Scientist: How does a nanobody grip a patch made mostly of charged and polar side chains, which water already satisfies well? That is the problem at this site on 2'-deoxynucleoside 5'-phosphate N-hydrolase 1.

The target is: MKIYVCHSSGFDFRKELYEPIRNSFLNTKHEFIFPHEKSNEVFNSKEVIPTCDLVIAEISYPSTGLGIELGWANKDKKRIVLIYRKGSKVSRSLRIVSNDFTEYSNEKDLIKKLESALK

The starting nanobody is: QVQLVESGGGLVQAGGSLRLSCAASGFEDKDYAMAWYRQAPGKEREWVAAIAMYKDITKYADSVKGRFTISRDNAKNTVYLQMNSLKPEDTAVYYCYVKMYTSYWGQGTQVTVSA

In silico complex, binder last:
Amino acid sequence: MKIYVCHSSGFDFRKELYEPIRNSFLNTKHEFIFPHEKSNEVFNSKEVIPTCDLVIAEISYPSTGLGIELGWANKDKKRIVLIYRKGSKVSRSLRIVSNDFTEYSNEKDLIKKLESALK
Amino acid sequence: QVQLVESGGGLVQAGGSLRLSCAASGFEDKDYAMAWYRQAPGKEREWVAAIAMYKDITKYADSVKGRFTISRDNAKNTVYLQMNSLKPEDTAVYYCYVKMYTSYWGQGTQVTVSA
């Protein structure tokens, strides 16, 4: 599958989200699109999201940009998987764009949960 | 520049075994997972098995579980696919694969399993 990964900039997403996925077997099975892997420059997610089969959203840290991208994915009728770290306070309003909420506790559990969600 | 070179393909009777090798060169980061894909005539490429660098975590497609074993020799920078109990349905070109920023594919090695 071709999978877009969106998230807030409020955490070390390269180390905590991108690297665990890139180092896992999931990276050999799916094509992951990481908007800020090489740079912090503005990414044209509006044009990329329609080309993807699925959107993964890391929602532990709120941001306006994340909400905009989720709105676009929902409008395009994309399947959205919402992932969040144990103990984070997630917005209940996100049920409008997806009912697929998946909690993870650490890097290993993140990959295990994504494996299950991406079956 | 990244290079992947497969070897070990050939013709074998059903029930037989083959061991494929994928020699990797041209990259120093060993944190990425590596995989085997296969493509039978008239079909799309199919993910077969993968090995993640960390703790040699292995995963298999349901069609090959129990028959195929993926392994890695980090000293030789080589990934192996041991294929046992081969079936005619396993006939395909087998490709080694790694994804860094871009996808890198080997040239492929033919495996033919006769009835």

Colleague: The structures and binding changes here all come from computation, and none is a measurement. Numbering runs sequentially along each chain, without an antibody scheme. Initially, binder Ala35, Tyr37, Trp47 and Tyr97 gather around target Thr28, with Lys59 and Lys99 making polar contacts nearby. Every substitution is in the binder, and each design is compared with the best so far, the parent sequence.

Scientist: Take p.Met53Leu in CDR2 and p.Tyr101Gln in CDR3, where neither original residue has a steady target contact. Is the variant predicted to strengthen or weaken binding?

Colleague: To strengthen it, so it becomes the parent sequence. Leu53 stays out of contact and Gln101 only grazes target Lys38. A polar amide may suit that charged loop, but the contacts explain little.

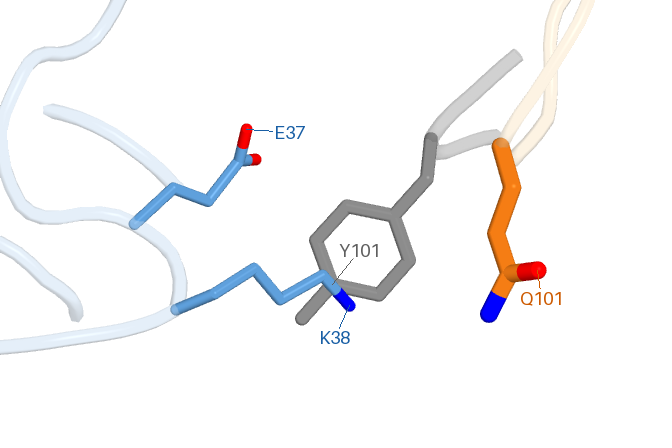
The p.Tyr101Gln substitution near target Glu37 and Lys38, with the old side chain gray, the new one orange and target residues blue. Throughout, dashed lines are the polar contacts of just the one model drawn; the discussion ignores those that don't recur across predictions.

Scientist: Next come p.Asp31Thr in CDR1 and p.Lys99Glu in CDR3. Asp31 brushes target Asn23, while Lys99 packs against target Asn27 and forms a backbone hydrogen bond with it. Do they strengthen binding?

Colleague: No, predicted binding is much weaker, with no reliable pose, so both are dropped. Reversing the charge near target Glu31 could cause repulsion, though Thr31 may contribute.

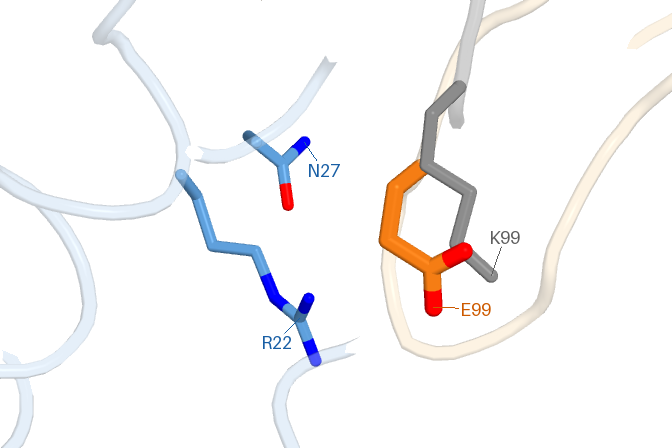
The p.Lys99Glu substitution with target Arg22 and Asn27.

Scientist: What about p.Lys99Phe with p.Lys59Asn? Lys59, in CDR2, lies against target Phe25 and forms a salt bridge with target Glu115. Does the nanobody bind more or less avidly?

Colleague: Far less avidly, the prediction says, and no placement is convincing. Two positive charges disappear, and asparagine probably cannot replace lysine's reach or charge. The parent sequence stays.

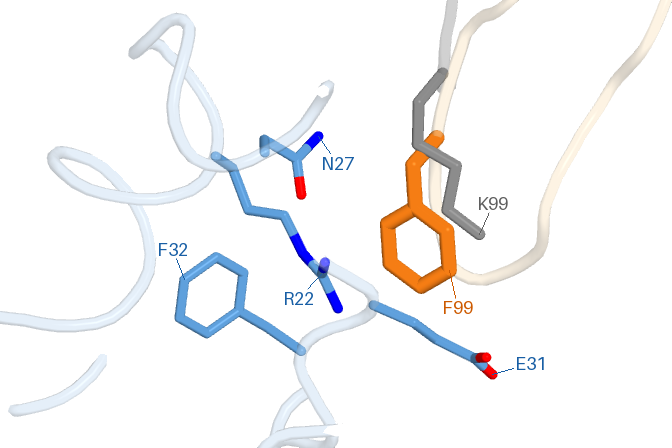
The p.Lys99Phe substitution with target Arg22, Asn27, Glu31 and Phe32.

Scientist: Consider p.Asp31Ser and p.Tyr54Arg. Both old residues skim target Asn23, and Tyr54, in CDR2, also skims target Glu107. Is binding predicted to strengthen or weaken?

Colleague: To strengthen, and both are kept. Ser31 and Arg54 still only graze target Asn23. The pair makes the binder more positive, which may suit the site's glutamates.

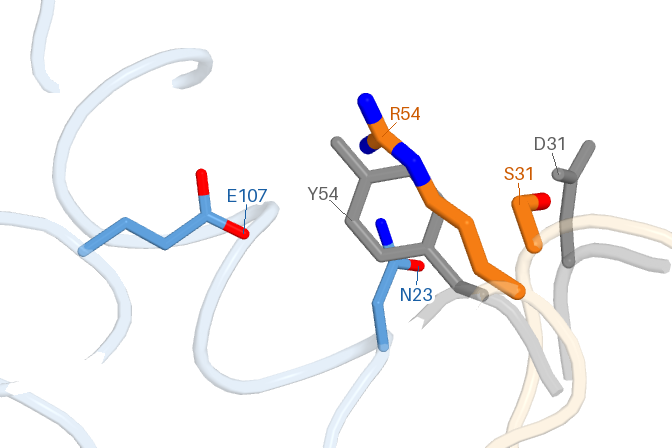
The p.Tyr54Arg and p.Asp31Ser substitutions with target Asn23 and Glu107.

Scientist: Do p.Lys99Arg and p.Ser103Ala in CDR3 strengthen binding? Lys99 holds target Asn27, and Ser103 has no lasting contact.

Colleague: Yes, predicted binding is stronger, and both carry forward. Arg99 keeps the backbone hydrogen bond and now packs against target Glu31, plausibly favored by its broad, positive guanidinium group. Ala103 makes no contact, and Lys59 loses some packing against target Glu115.

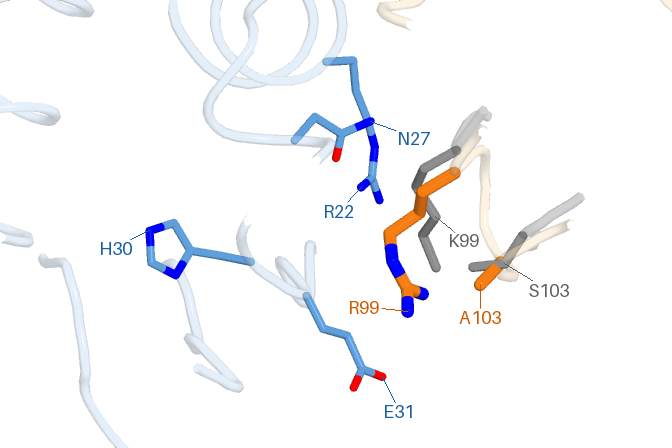
The p.Lys99Arg and p.Ser103Ala substitutions with target Arg22, Asn27, His30 and Glu31.

Scientist: Lys30 in CDR1 just reaches target Asn23, and Thr102 in CDR3 holds nothing. After p.Lys30Asp and p.Thr102Arg, is binding more or less avid?

Colleague: Apparently neither; modelled binding is about unchanged, so the parent sequence stands. Asp30 and Arg102 are as peripheral as their predecessors. Binder Tyr32 and Ala33 gain contacts with target Arg22, and Ala33 with target Ser24, without evident benefit.

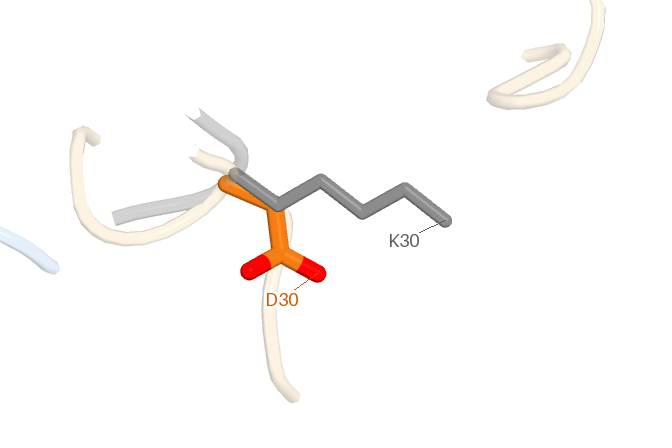
The p.Lys30Asp substitution, with no target residue near enough to draw.

Scientist: Now p.Tyr32Ile, p.Ala35Leu, p.Arg54Thr and p.Gln101Asn. In CDR1, Tyr32 has a backbone hydrogen bond with target Asn23 and Ala35 sits against target Thr28. Arg54 brushes target Glu19 and Asn23, and Gln101 rests on target Glu37 and Lys38. Which way does the prediction go?

Colleague: Toward much weaker binding, without a trustworthy pose, so all are discarded. Leucine may crowd target Thr28, but any of the four could be responsible.

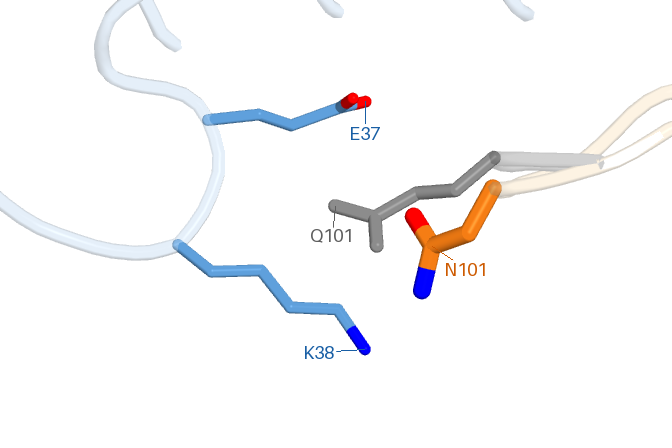
The p.Gln101Asn substitution laid onto the parent's pose, with target Glu37 and Lys38.

Scientist: Does p.Lys30Asp strengthen binding when paired with p.Ala52Asn in CDR2? Both old residues lie at the fringe of target Asn23.

Colleague: Yes, it is predicted to, giving a new parent sequence. Asn52 packs against target Asn23 and hydrogen-bonds to its backbone, while Asp30 remains marginal. The Tyr32 and Ala33 contacts reappear. Since those accompanied Asp30 before without a gain, the new amide is the likelier contributor.

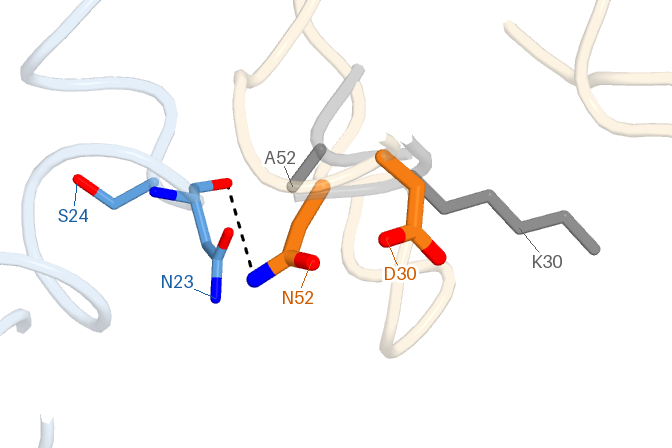
The p.Ala52Asn and p.Lys30Asp substitutions with target Asn23 and Ser24.

Scientist: Tyr32 now leans on target Arg22, and Ala33 makes a backbone-to-backbone hydrogen bond with that residue and touches target Ser24. After p.Tyr32Ile and p.Ala33Ser, is binding more or less avid?

Colleague: Much less avid by prediction, with no dependable pose, so neither is kept. Isoleucine lacks the flat ring that can lie against arginine, and serine adds a hydroxyl where space may be tight.

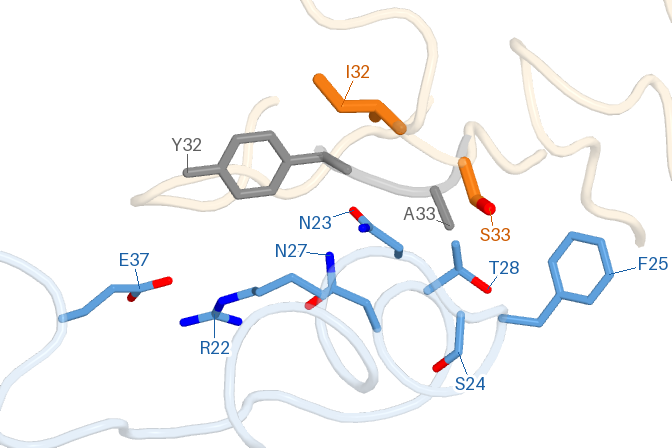
The p.Ala33Ser and p.Tyr32Ile substitutions with nearby target residues, including Arg22, Asn23 and Ser24.

Scientist: And p.Tyr32Met, again at the Arg22 contact, with p.Asp30Glu at the edge of target Asn23? Is that predicted to strengthen or weaken binding?

Colleague: To weaken it greatly; the complex has no credible arrangement, and the parent sequence stays. Every replacement of Tyr32 fares badly, suggesting the ring matters, although it never changes alone.

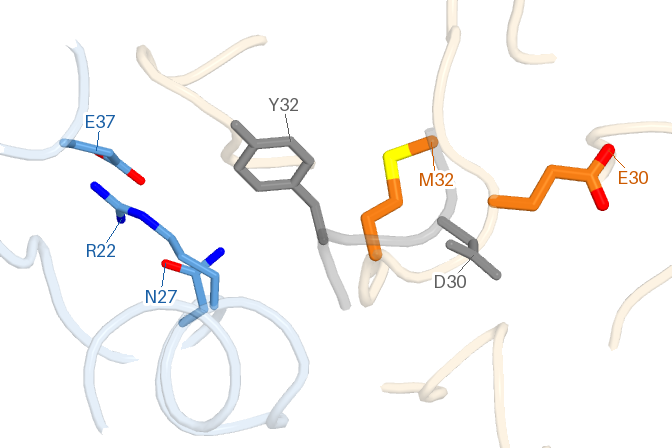
The p.Tyr32Met and p.Asp30Glu substitutions with target Arg22, Asn27 and Glu37.

Scientist: In the parent sequence, Ser31 bonds backbone to backbone with target Asn23, and Lys55 in CDR2 forms a salt bridge with target Glu107. Do p.Ser31Met and p.Lys55Asp strengthen binding?

Colleague: No, computed binding falls sharply and the pose is uncertain, so both are dropped. Aspartate would face a like charge at target Glu107, and methionine's bulk might disturb CDR1.

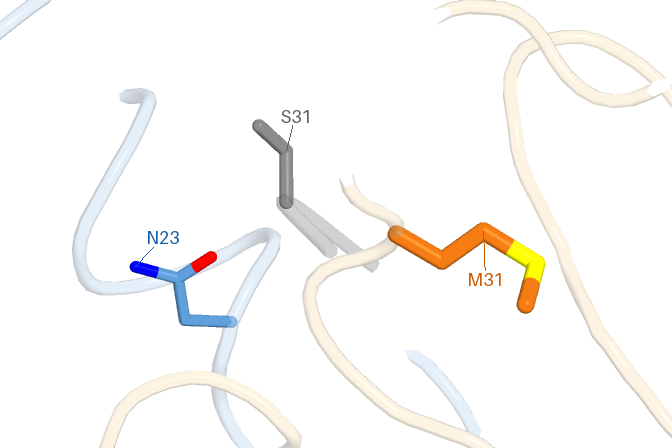
The p.Ser31Met substitution laid onto the parent's pose, with target Asn23.

Scientist: Asn52 holds the backbone of target Asn23, and Arg54 by now has a salt bridge with target Glu19. After p.Asn52Lys and p.Arg54Lys, is binding more or less avid?

Colleague: Far less avid in the model, so these go too. Lys52 shifts to target Ser24 and Phe25 without the hydrogen bond, and Lys54 has no steady partner. CDR1 loses contacts with target Arg22 and Asn23, despite new packing elsewhere. Positive charge alone seems insufficient without the geometry.

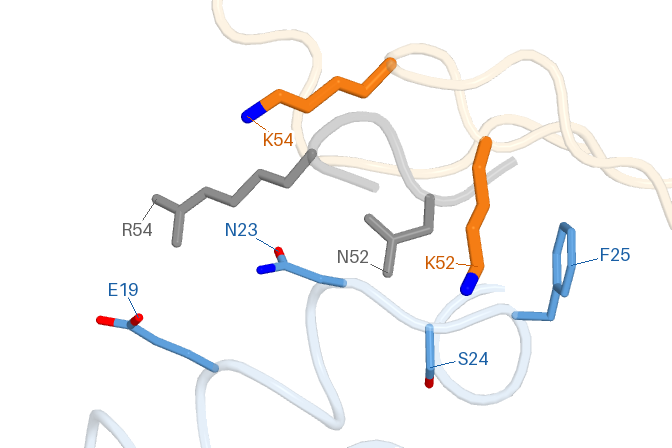
The p.Asn52Lys and p.Arg54Lys substitutions with target Glu19, Asn23, Ser24 and Phe25.

Scientist: Take p.Ser31Gln and p.Arg54Thr, at those same contacts with target Asn23 and Glu19. Stronger or weaker predicted binding?

Colleague: Much weaker, with no settled pose, and the parent sequence remains. Threonine cannot form the salt bridge, and glutamine may be too long for position 31.

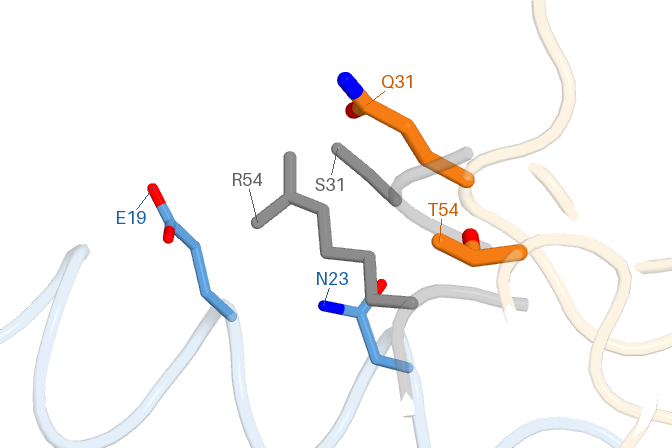
The p.Ser31Gln and p.Arg54Thr substitutions with target Glu19 and Asn23.

Scientist: Does p.Arg54Asp, at the Glu19 bridge, strengthen binding together with p.Tyr97Ser? Tyr97, in CDR3, packs against target Thr28.

Colleague: No, binding is expected to be far weaker, and neither is retained. Both new residues lose steady contact. Although other contacts form around target Asn23, the Asn52 hydrogen bond and Lys55 salt bridge vanish. Charge repulsion and a gap beside target Thr28 are both plausible causes.

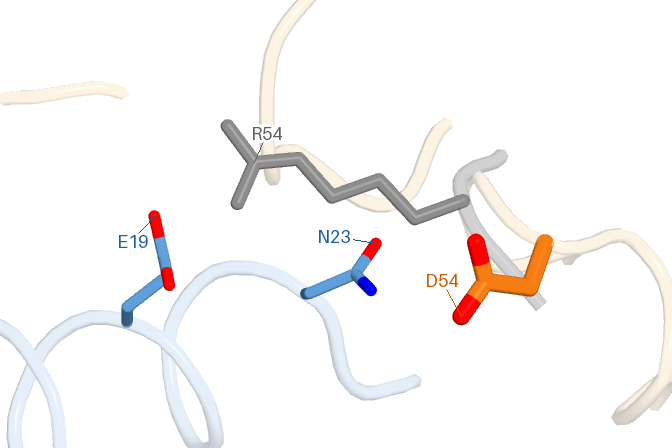
The p.Arg54Asp substitution with target Glu19 and Asn23.

Scientist: Ala35 touches target Thr28, and Arg99 engages target Asn27 and Glu31. After p.Ala35Asn and p.Arg99Gln, is binding more or less avid?

Colleague: Far less avid, as computed, and no pose is persuasive. Asparagine may overfill the space beside target Thr28, while glutamine gives up the charge near target Glu31. Both are set aside.

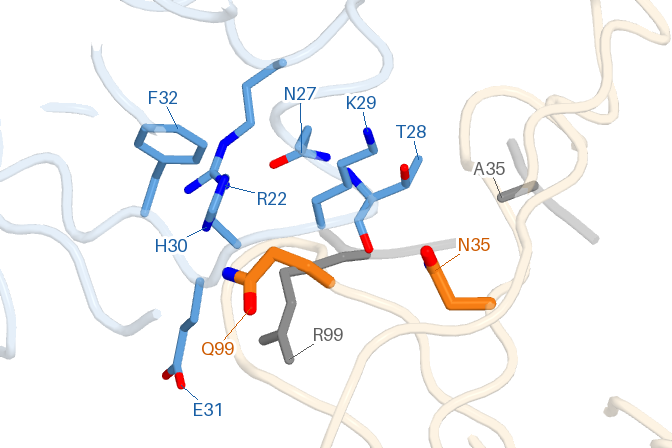
The p.Arg99Gln and p.Ala35Asn substitutions with nearby target residues, including Asn27, Thr28 and Glu31.

Scientist: How about p.Ala35Gln, beside Thr28 again, with p.Lys59Leu, where lysine spans target Phe25 and Glu115? Is binding predicted to strengthen or weaken?

Colleague: To weaken greatly, with no reliable placement, so the parent sequence holds. Leucine might pack on phenylalanine but cannot pair with glutamate, and position 35 again receives a larger side chain.

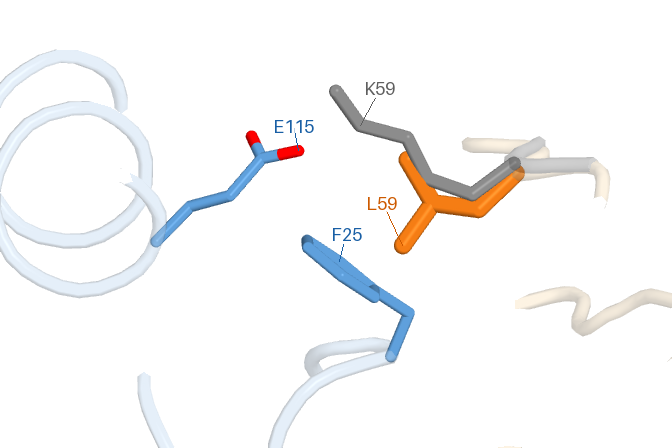
The p.Lys59Leu substitution laid onto the parent's pose, with target Phe25 and Glu115.

Scientist: Do p.Asp29Phe, p.Leu53Ile, p.Asp56Gly and p.Thr102Arg strengthen binding? They span all three CDRs, and none of the old residues steadily touches the target.

Colleague: Yes, predicted binding improves, and this becomes the parent sequence. The new residues make no steady contact either. Ala33 gains packing on target Asn23, while Ser31 loses its backbone bond there and Gln101 its packing on target Lys38. Net charge or loop shape may matter; the contacts do not explain it.

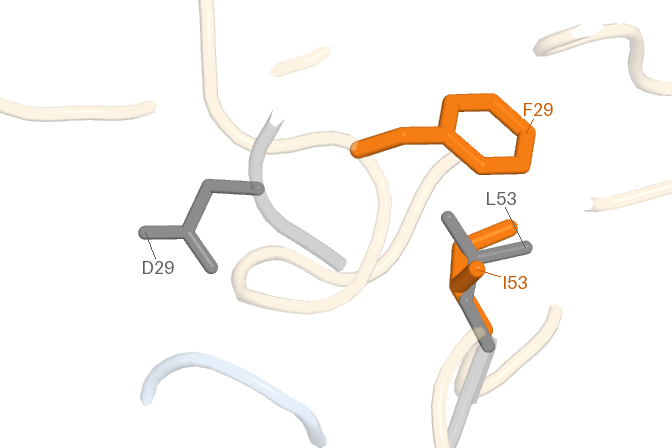
The p.Asp29Phe and p.Leu53Ile substitutions, with no target residue near enough to draw.

Scientist: After p.Tyr97Asn, at the Thr28 contact, and p.Arg99Tyr, at target Asn27 and Glu31, is binding more or less avid?

Colleague: Much less avid by prediction, so both are dropped. Tyr99 keeps the backbone bond and packs more widely, reaching target Thr28 and His30 too. But Asn97 scarcely reaches target Thr28, and the Lys55 and Lys59 salt bridges are lost. Extra packing apparently cannot compensate.

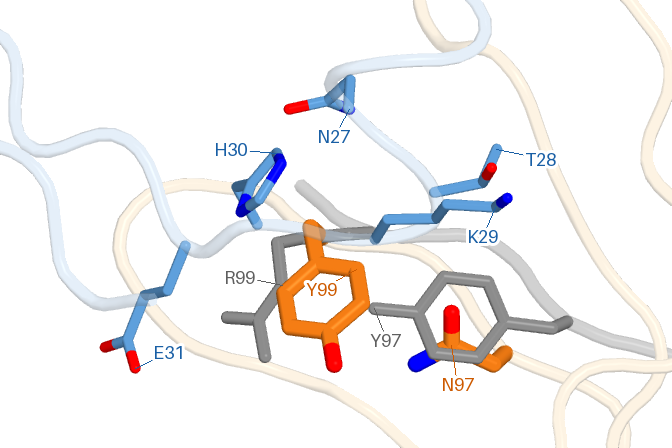
The p.Arg99Tyr and p.Tyr97Asn substitutions with target Asn27, Thr28, Lys29, His30 and Glu31.

Scientist: Ser31 now only brushes target Arg22 and Asn23, and Tyr97 still rests on target Thr28. Are p.Ser31Asn and p.Tyr97Phe predicted to strengthen or weaken binding?

Colleague: Neither; predicted binding stays about level, and the parent sequence is retained. Asn31 remains marginal, Phe97 preserves the packing, and Arg99 adds a hydrogen bond to the backbone of target His30. Set beside the serine and asparagine designs, this suggests position 97 needs its ring more than its hydroxyl.

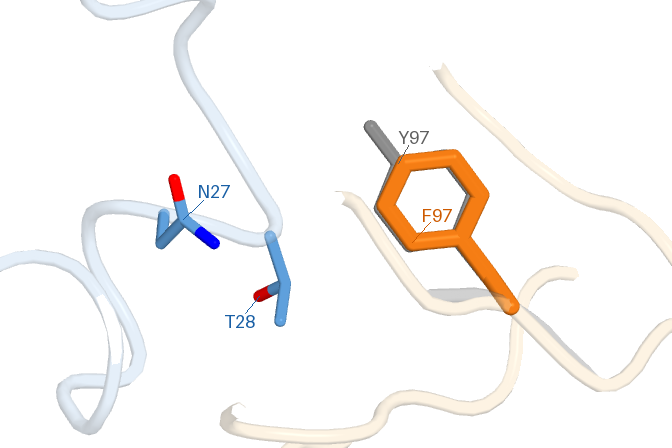
The p.Tyr97Phe substitution with target Asn27 and Thr28.

Scientist: Which design is best overall?

Colleague: The one that adds p.Asp29Phe, p.Leu53Ile, p.Asp56Gly and p.Thr102Arg to the inherited Asp30, Ser31, Asn52, Arg54, Arg99, Gln101 and Ala103. It has a confidently modelled interface and is predicted to bind far better than the start.

Its sequence is: QVQLVESGGGLVQAGGSLRLSCAASGFEFDSYAMAWYRQAPGKEREWVAAINIRKGITKYADSVKGRFTISRDNAKNTVYLQMNSLKPEDTAVYYCYVRMQRAYWGQGTQVTVSA

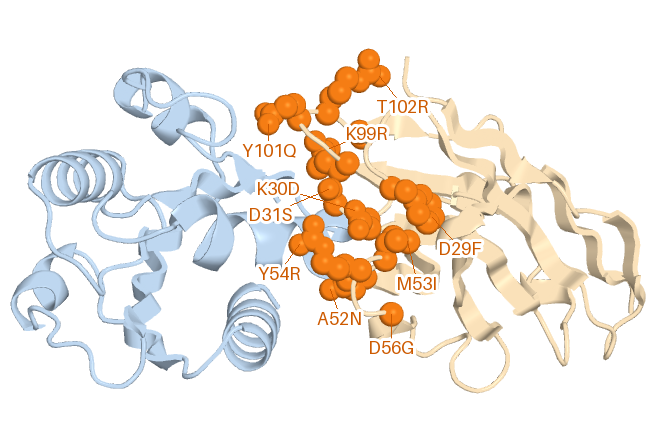
The final complex, with the target pale blue, the binder pale orange and side chains that differ from the start as orange spheres.

Scientist: So what does this target want from a binder?

Colleague: The predictions favor a snug core around target Thr28, with small residues at binder positions 35 and 50, a ring at 97, and framework Tyr37 and Trp47 supplying hydrogen bonds. Along target Arg22 to Ser24, they favor aromatic Tyr32, compact Ala33 and the Asn52 amide. Around that core, long positive side chains meet glutamates: binder Arg54 with target Glu19, Lys55 with Glu107, Lys59 with Glu115 and Arg99 with Glu31. Binder Gln101 adds a hydrogen bond to target Glu37.

Since substitutions always come in groups, each preference is an inference. Still, the predictions argue against neutralizing or reversing those charges, enlarging position 35, placing long side chains at 31, or removing the rings at 32 and 97.